# Fitting an antibody to a DUF7508 domain

One surface can pose two chemical problems at once. On this bacterial DUF7508 domain-containing protein, a stretch of greasy and very small side chains lies beside positively charged arginines. Nonpolar groups favor being buried, while charged groups need water or a polar partner, and an antibody has to accommodate both.

The target sequence is: MALDQTWEFTALMVASAPGEPGVYALWEKGDLIYYGAALGGTMTIRSRLGDHFSGRDGACTVRATHYSWELSLDPKAREAALLDEYRAAHHRLPRCNAKAA

Our starting antibody Fv, with a heavy chain (HC) and a light chain (LC), is: VH: QVQLQQSGPELVKPGASVKISCKASGYDFILSEMNWVKQRPGQGLEWIGRIILIFGTINYSEKFKGKATLTADKSSSTAYMHLSSLTSVDSAVYFCARNNLEYSTDFVMDYWGQGTSVTVSS VL: DILLTQSPAILSVSPGERVSLSCRASQSVDDFLHWYQQRTNGSPRPLIKYASTLLSGIPSRFSGSGSGTDFTLNINSVESEDIADYFCQQAYEEPFTFGAGTKLELK

The two are predicted to dock like this:
């Protein structure tokens, strides 16, 4: 799975993330805490990760230690599928998606 | 040695504008954010906003949208704050203050400039 | 905006006394609370991050505690160089906000 490969959640590694549409995951010490999507245009995987890193999406995701990403031509549909899979397996949303809802 | 050197004091009339500079040295300017903070006697400290160099993003406190405009020149390692349509409530000391982003963000303003006094005289 | 209320506003002390400065947030900020010192005519400098983590170069007589809404900065034996204003800052959400400060002065 493309989302299984993780990168450290640091300014340099976030700046190296794709400037492309797709989905991403945030991890806190091996625990998946958030799924998100970057729909394209000015919204890219890099820009969304930068928003999380800088605290613009709240304190929950600032605590992330790693991120992963997957390029996608339909990021909304892919994000929904990831959240559905997670909910089916865990009977809840990831904790930082639950706080965003 | 981290240093933030701000431009000198400003005495201006109501309705004028000022542009305050903050020259950074002794660290990697790109791997940082520059915050701007207002201090008036008896009013404490107010966060104006920040410019996050590595991501190219700017965040403002709602109170200062339309009042303050933040920019930076990466080649000279200098951050700027433009204050427009000045009135007496804008008379204050203004600080630039960095947050180091090399490892993670903690939003601690670890180094501050010396402050720039702006006096709006009617 | 998250309001930070500091008390007391002014605290008069003698050298060697233990002091405690209070900062109360209008809503939980978890441990996203930092403490700064500002001496007369100086710029602020950070002392404590994340409520309790002493920053490098800060004397061990300073300590911090608390989480959620109630936070305390302690100085276990005040020295003359500690005469300053002390501010708390929340870093939980934008806009980042500061308390109005506690002025520590000599008796």
């Amino acid at each position: 799975m493309a989302l299984d490969q993780t990168w450290e959640f640091t300014a340099l590694m976030v700046a190296s993330a794709p400037g492309e549409p797709g989905v991403y995951a945030l991890w806190e010490k091996g625990d998946l805490i958030y799924y998100g999507a970057a729909l394209g245009g000015t919204m890219t995987i890099r820009s969304r990760l930068g928003d999380h890193f800088s605290g613009r999406d709240g304190a929950c995701t600032v605590r992330a230690t790693h991120y992963s990403w997957e390029l996608s031509l339909d990021p909304k549909a892919r994000e929904a599928a990831l959240l559905d899979e997670y909910r089916a397996a865990h009977h809840r949303l990831p904790r930082c998606n639950a706080k965003a809802a | 040695q981290v240093q933030l050197q701000q431009s000198g004091p400003e005495l201006v009339k109501p309705g004028a504008s000022v542009k305050i500079s903050c020259k950074a040295s002794g660290y990697d300017f790109i791997l940082s954010e520059m915050n701007w903070v207002k201090q008036r006697p008896g009013q404490g400290l107010e966060w104006i906003g920040r410019i996050i160099l590595i991501f190219g993003t700017i965040n403002y406190s709602e109170k200062f949208k339309g009042k303050a405009t933040l920019t930076a020149d990466k080649s000279s390692s200098t951050a700027y704050m433009h204050l427009s349509s000045l009135t007496s409530v804008d008379s204050a000391v203004y600080f630039c203050a960095r947050n180091n982003l090399e490892y993670s963000t903690d939003f601690v303003m670890d180094y501050w400039g010396q402050g720039t006094s702006v006096t709006v005289s009617s | 905006d998250i309001l930070l209320t500091q008390s007391p506003a002014i605290l008069s002390v003698s050298p060697g006394e233990r002091v405690s400065l209070s900062c109360r947030a209008s809503q939980s900020v978890d441990d996203f609370l930092h403490w700064y010192q500002q001496r007369t005519n100086g710029s602020p400098r950070p002392l404590i991050k994340y409520a309790s983590t002493l920053l490098s170069g800060i004397p061990s007589r300073f300590s911090g505690s608390g989480s959620g809404t109630d936070f305390t900065l302690n100085i276990n034996s005040v020295e003359s160089e500690d005469i300053a204003d002390y501010f708390c800052q929340q870093a939980y959400e934008e806009p980042f906000t500061f308390g109005a400060g506690t002025k520590l002065e000599l008796k």

Numbering runs sequentially along each chain, and residues without HC or LC belong to the target. Every structure and binding outcome here is a prediction, with no measured affinity behind it.

At the start, HC Leu31, HC Ile54 and HC Phe55 cover a patch formed by Ala11, Leu12, Val14, Ala15, Gly50 and Phe53. CDR-H3 lies over Phe53, Ser54 and Val62, and the light chain reaches Arg56, Ala59 and Arg63. Each mutant is built on the running best and compared with it.

## CDR-H3 and the Arg56 loop

We begin with HC Leu101→Met, which is more likely to bind, by the model. The leucine only grazes Ala11 and Phe53, whereas methionine settles against Phe53. Its unbranched, flexible chain may reach the ring more easily. HC Glu102 also gains a backbone-to-backbone hydrogen bond with Ala11, and HC Thr105 one to the backbone of Phe53, although HC Phe55 loses touch with Ala15. This mutant becomes the running best.

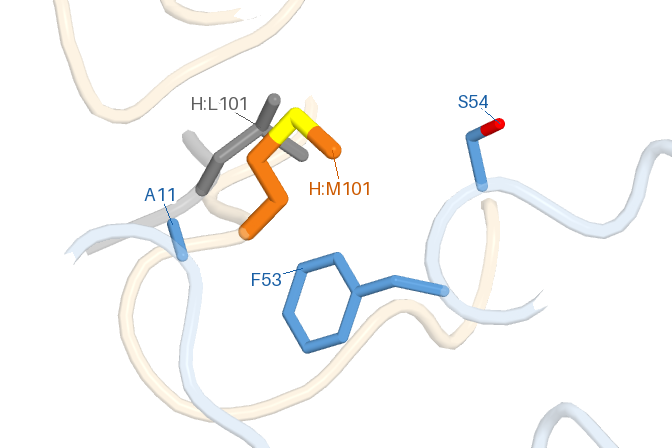
HC Leu101→Met beside Ala11, Phe53 and Ser54, with the old side chain gray, the new one orange and target residues blue. Each close-up shows one of several predicted models, with close polar atoms joined by dashes; a bond that most other predictions lack is treated as absent in the text.

With LC Glu94→Arg, in CDR-L3, the model makes binding much less likely. The glutamate forms a salt bridge with Arg56, and the mutant cannot be placed on the target with confidence. We have no new contacts to read, but putting a positive charge opposite another is a plausible cause. The glutamate stays.

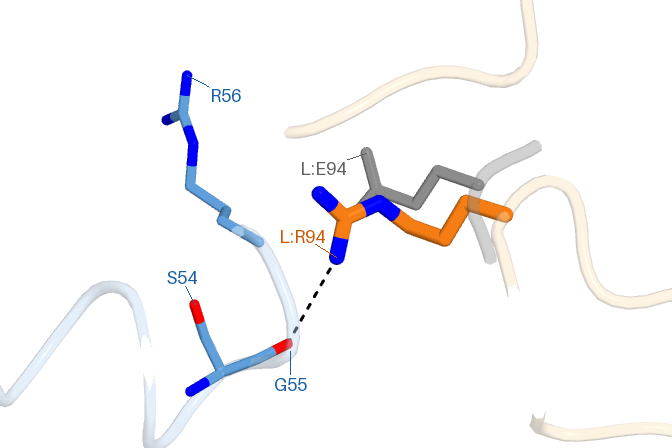
LC Glu94→Arg with Ser54, Gly55 and Arg56.

The pair HC Ile30→Leu/Thr105→Ser is less likely to bind, according to the model, and is dropped. Neither residue at HC position 30, in CDR-H1, makes lasting contact. Serine keeps the threonine's hydrogen bond to the Phe53 backbone, and HC Tyr103 even gains contact with Thr10. The contacts do not explain the decline, and we cannot assign it to either mutation.

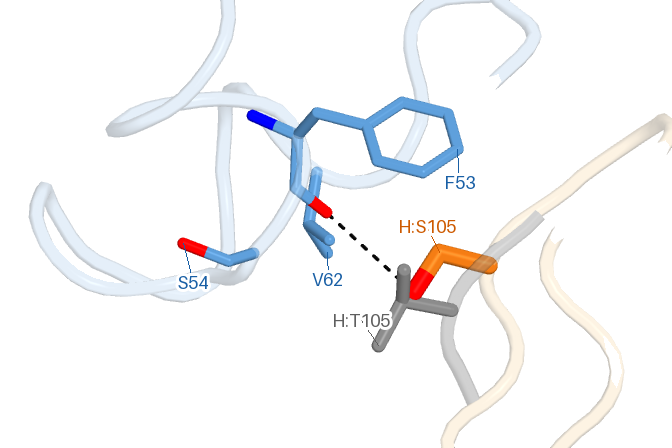
HC Thr105→Ser near Phe53, Ser54 and Val62.

## The Leu12 patch and Arg63

Next comes HC Leu31→Tyr, and predicted binding becomes far less likely. This CDR-H1 leucine rests against Leu12, a natural aliphatic pairing. Tyrosine only skims Ala11 and Leu12, and HC Ile54 loses its own contact with Leu12, though HC Phe55 regains Ala15. The long, flat side chain seems to fit this spot poorly, so we keep leucine.

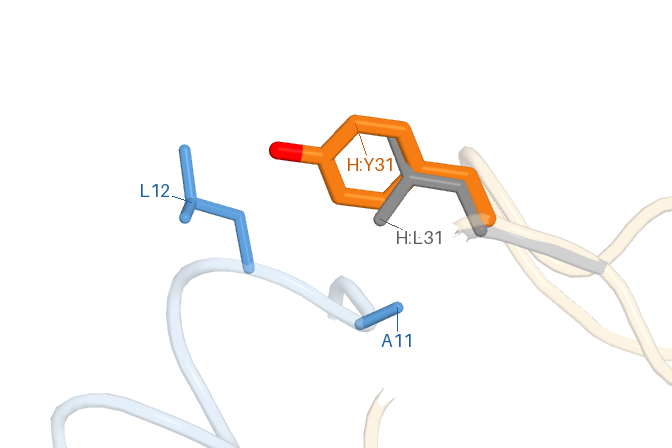
HC Leu31→Tyr beside Ala11 and Leu12.

For LC Asp31→Trp, in CDR-L1, the model gives a much lower chance of binding. The aspartate makes a salt bridge with Arg63, and with tryptophan no reliable complex emerges. An indole can stack against arginine, but it cannot balance the charge. Lost charge, added bulk or both may be responsible, and the running best is unchanged.

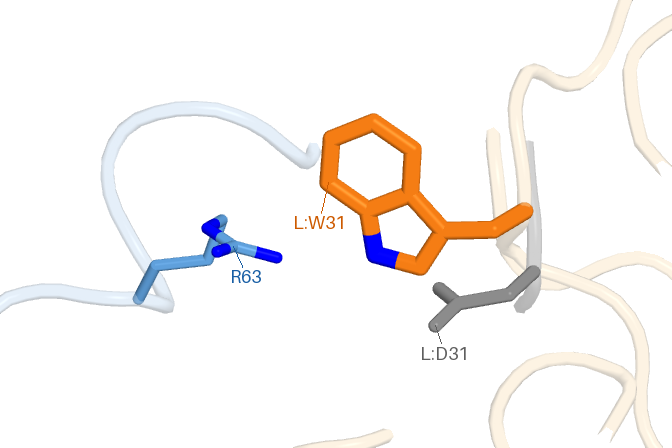
LC Asp31→Trp with Arg63.

## CDR-H2 and its neighbors

HC Phe55→Trp leaves the antibody less likely to bind in the model. Both rings lie against Val14, Gly50 and Phe53, so the differences are in the surroundings. HC Ile52 and HC Met101 pick up Ser54, and HC Tyr103 picks up Thr10. But HC Leu31 loses Leu12, and HC Ile54 loses both Leu12 and Ala15. The larger ring may be shifting its neighbors off the hydrophobic patch. Phenylalanine remains.

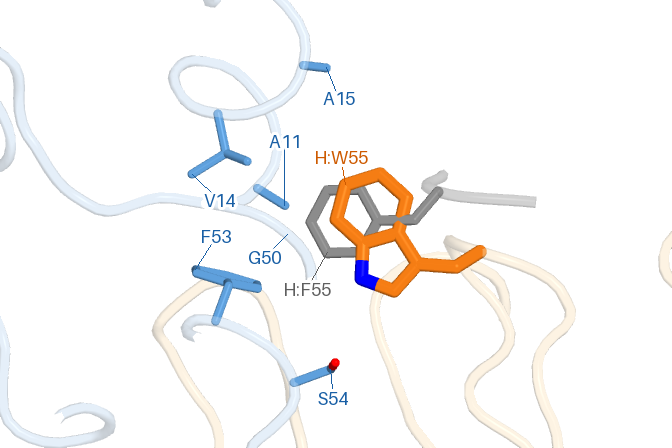
HC Phe55→Trp among Ala11, Val14, Ala15, Gly50, Phe53 and Ser54.

Further along the same loop, HC Asn59→Gly is more likely to bind, by the model. Asparagine lies against Arg56, while glycine hardly reaches it. HC Met101 now touches Ser54, and HC Arg50 comes close to Arg56, a pairing of like charges that we would normally count as a cost. Perhaps removing the side chain gives Arg56 room or lets the loop relax, but the contacts alone do not settle it. Glycine joins methionine in the running best.

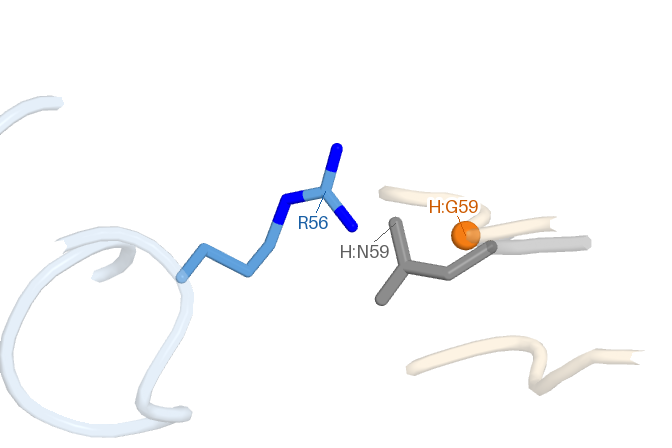
HC Asn59→Gly beside Arg56.

Combining HC Leu31→Met/LC Tyr92→Val makes binding much less likely in the prediction. Methionine still meets Leu12, and valine, in CDR-L3, still meets Ala59. The losses appear elsewhere: HC Thr105 gives up its hydrogen bond to the Phe53 backbone, and LC Phe32 comes away from Val62. That suggests a change in how the whole Fv sits, though we cannot tell which mutation causes it. Neither is kept.

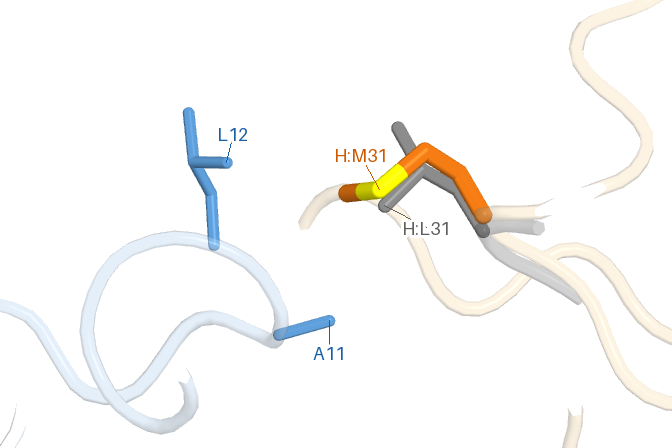
HC Leu31→Met beside Ala11 and Leu12.

## The surface around Ser54 and Val62

Back in CDR-H3, HC Phe107→Leu is about as likely to bind as the running best, by the model. Phenylalanine covers Ser54, Gly55 and Val62, while leucine just brushes Ser54. HC Thr105 gains contact with Ser54 and HC Ile52 with Arg56, and the hydrogen bond between HC Glu102 and Ala11 disappears. The neighbors may be making up for the missing ring. With no clear gain, the running best stands.

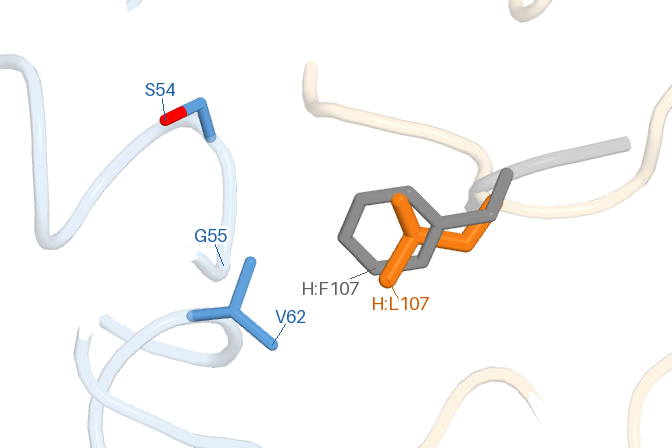
HC Phe107→Leu with Ser54, Gly55 and Val62.

At the same position, HC Phe107→Trp is far less likely to bind, the model says, and is set aside. Tryptophan touches the same residues as phenylalanine, and LC Tyr92 adds a backbone hydrogen bond with Ala59. The bond from HC Glu102 to Ala11 goes, but leucine loses it too without penalty. The contacts therefore offer little explanation, though the three side chains together suggest a limit on size.

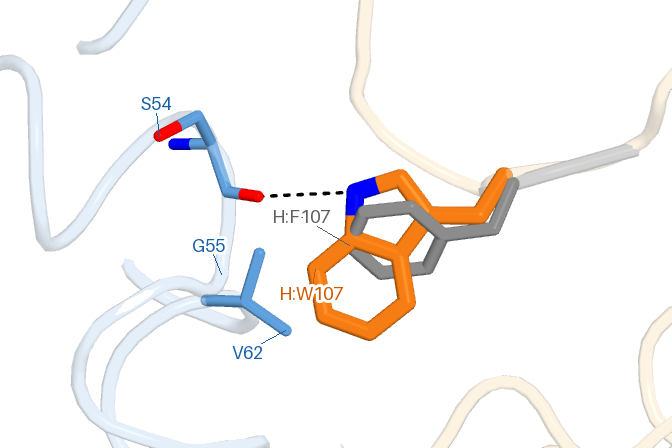
HC Phe107→Trp with Ser54, Gly55 and Val62.

## Across the heavy and light chains

With HC Phe55→Leu/LC Glu94→Tyr, the modelled chance of binding falls steeply. The pair removes the ring that covers Val14, Gly50 and Phe53, along with the charge that pairs with Arg56, and the antibody's position becomes uncertain. Either loss could matter, and this mutant cannot separate them. We keep both original residues.

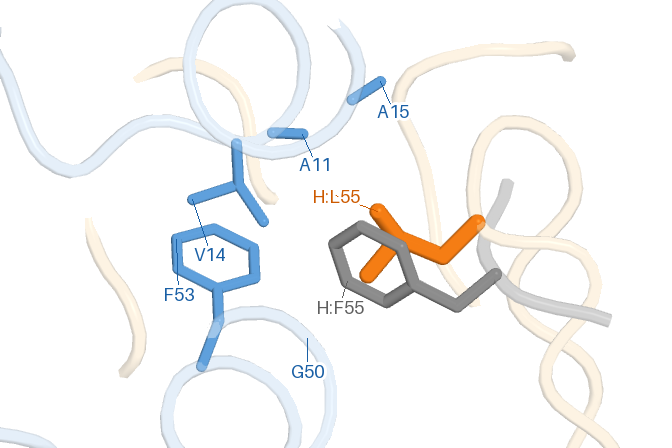
HC Phe55→Leu among Ala11, Val14, Ala15, Gly50 and Phe53.

HC Gly59→Trp/LC Tyr92→Trp comes out much less likely to bind, by the model. The HC tryptophan lies against Arg56, which glycine scarcely touches, and the LC tryptophan keeps tyrosine's contact with Ala59. No lost contact accounts for the result. Crowding at HC position 59 would agree with glycine's advantage over asparagine, but the LC mutation could equally be responsible. The pair goes no further.

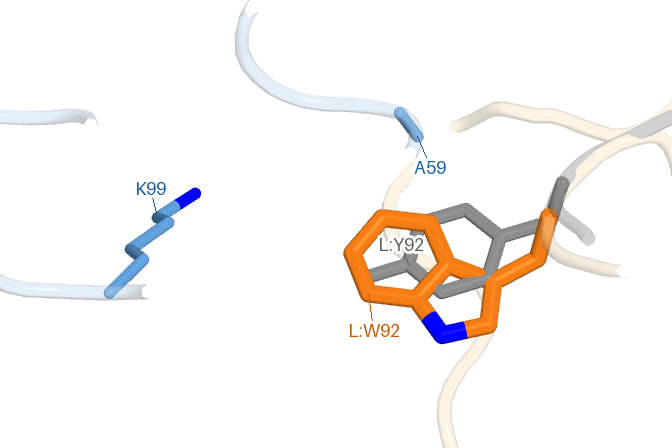
LC Tyr92→Trp near Ala59 and Lys99.

In CDR-L2, LC Tyr50→Phe leaves the predicted likelihood of binding essentially unchanged. Tyrosine makes only glancing contact with Arg63, and phenylalanine makes no consistent contact at all. The hydroxyl apparently contributes little at this edge of the site. The running best retains tyrosine.

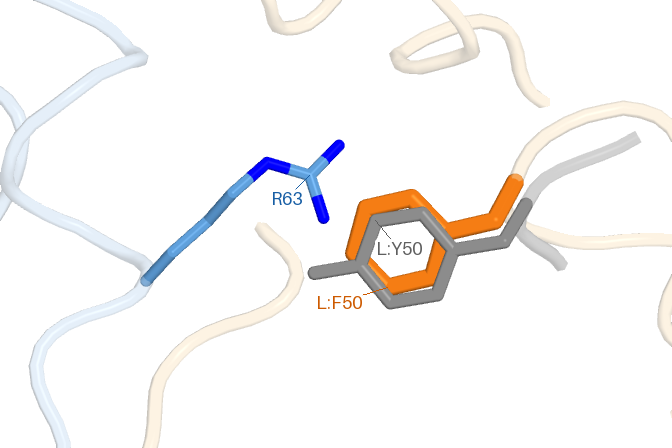
LC Tyr50→Phe near Arg63.

The model finds HC Met101→Trp/LC Tyr92→Gln much less likely to bind. In the running best, methionine fits against Phe53 and Ser54, and tyrosine against Ala59. The mutant has no dependable docked arrangement. A rigid indole may not fit where a flexible chain does, or glutamine may be a poor cover for alanine, and we cannot distinguish the two. Neither mutation is carried forward.

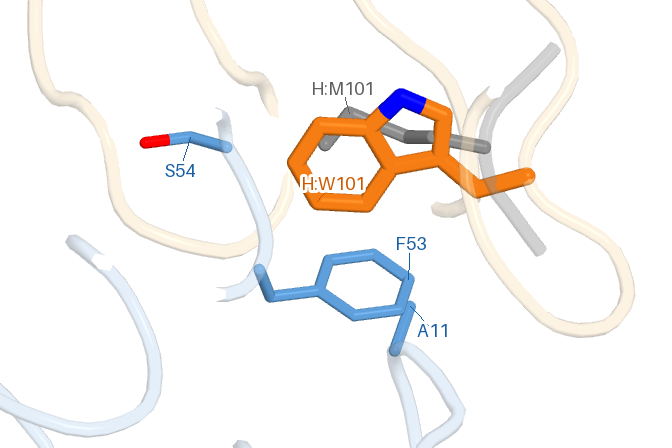
HC Met101→Trp beside Ala11, Phe53 and Ser54.

HC Glu33→Ala/Phe107→Leu is more likely to bind, by the model, and becomes the running best. HC position 33, in CDR-H1, has no lasting target contact with either side chain. Leucine behaves as before, only brushing Ser54, while HC Thr105 gains Ser54 and HC Glu102 loses its bond to Ala11. This time, however, HC Arg50 is no longer close to Arg56.

Since the leucine alone makes no clear difference, the gain points to the alanine, at least in combination with leucine. Its effect is presumably indirect, perhaps through a rearrangement that separates those arginines.

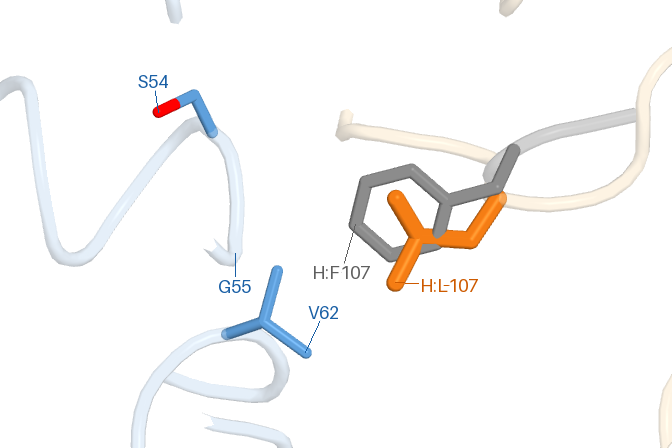
HC Phe107→Leu, from the double mutant, with Ser54, Gly55 and Val62.

## The assembled interface

The best design overall carries HC Glu33→Ala/Asn59→Gly/Leu101→Met/Phe107→Leu, with the light chain unchanged. By the model it is far more likely to bind than the starting antibody, and its interface is predicted with confidence.

Its sequence is: VH: QVQLQQSGPELVKPGASVKISCKASGYDFILSAMNWVKQRPGQGLEWIGRIILIFGTIGYSEKFKGKATLTADKSSSTAYMHLSSLTSVDSAVYFCARNNMEYSTDLVMDYWGQGTSVTVSS VL: DILLTQSPAILSVSPGERVSLSCRASQSVDDFLHWYQQRTNGSPRPLIKYASTLLSGIPSRFSGSGSGTDFTLNINSVESEDIADYFCQQAYEEPFTFGAGTKLELK

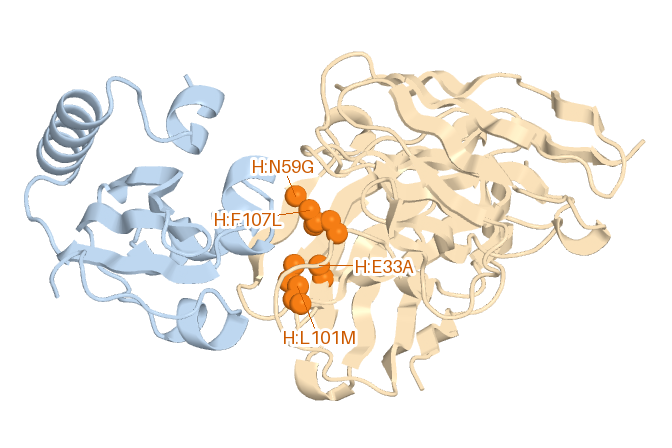
The whole final complex, with the target pale blue, the antibody pale orange and the side chains that differ from the start as orange spheres.

So what does this target want? On its nonpolar patch, the predictions favor hydrophobic side chains of matching size: HC Leu31 on Leu12, HC Ile54 on Ala11, Leu12 and Ala15, HC Phe55 across Val14, Ala15, Gly50 and Phe53, and a flexible HC Met101 on Phe53 and Ser54. Exposed backbone takes hydrogen bonds, from HC Thr105 at Phe53 and HC Arg50 at Ser54.

On the charged side, they favor acidic partners, LC Glu94 for Arg56 and LC Asp31 for Arg63. The final model also pairs LC Asp30 with Lys99, although no mutant tests this. LC Phe32 and LC Tyr92 cover the region around Ala59. Every mutant that replaces LC Tyr92 fares badly, but each also carries another mutation.

Finally, the predictions favor glycine at HC position 59, and alanine at HC position 33 together with leucine at HC position 107. They argue against giving up the salt bridges, and against larger rings at HC positions 31, 55 and 107, even where the bigger side chain keeps the same contacts.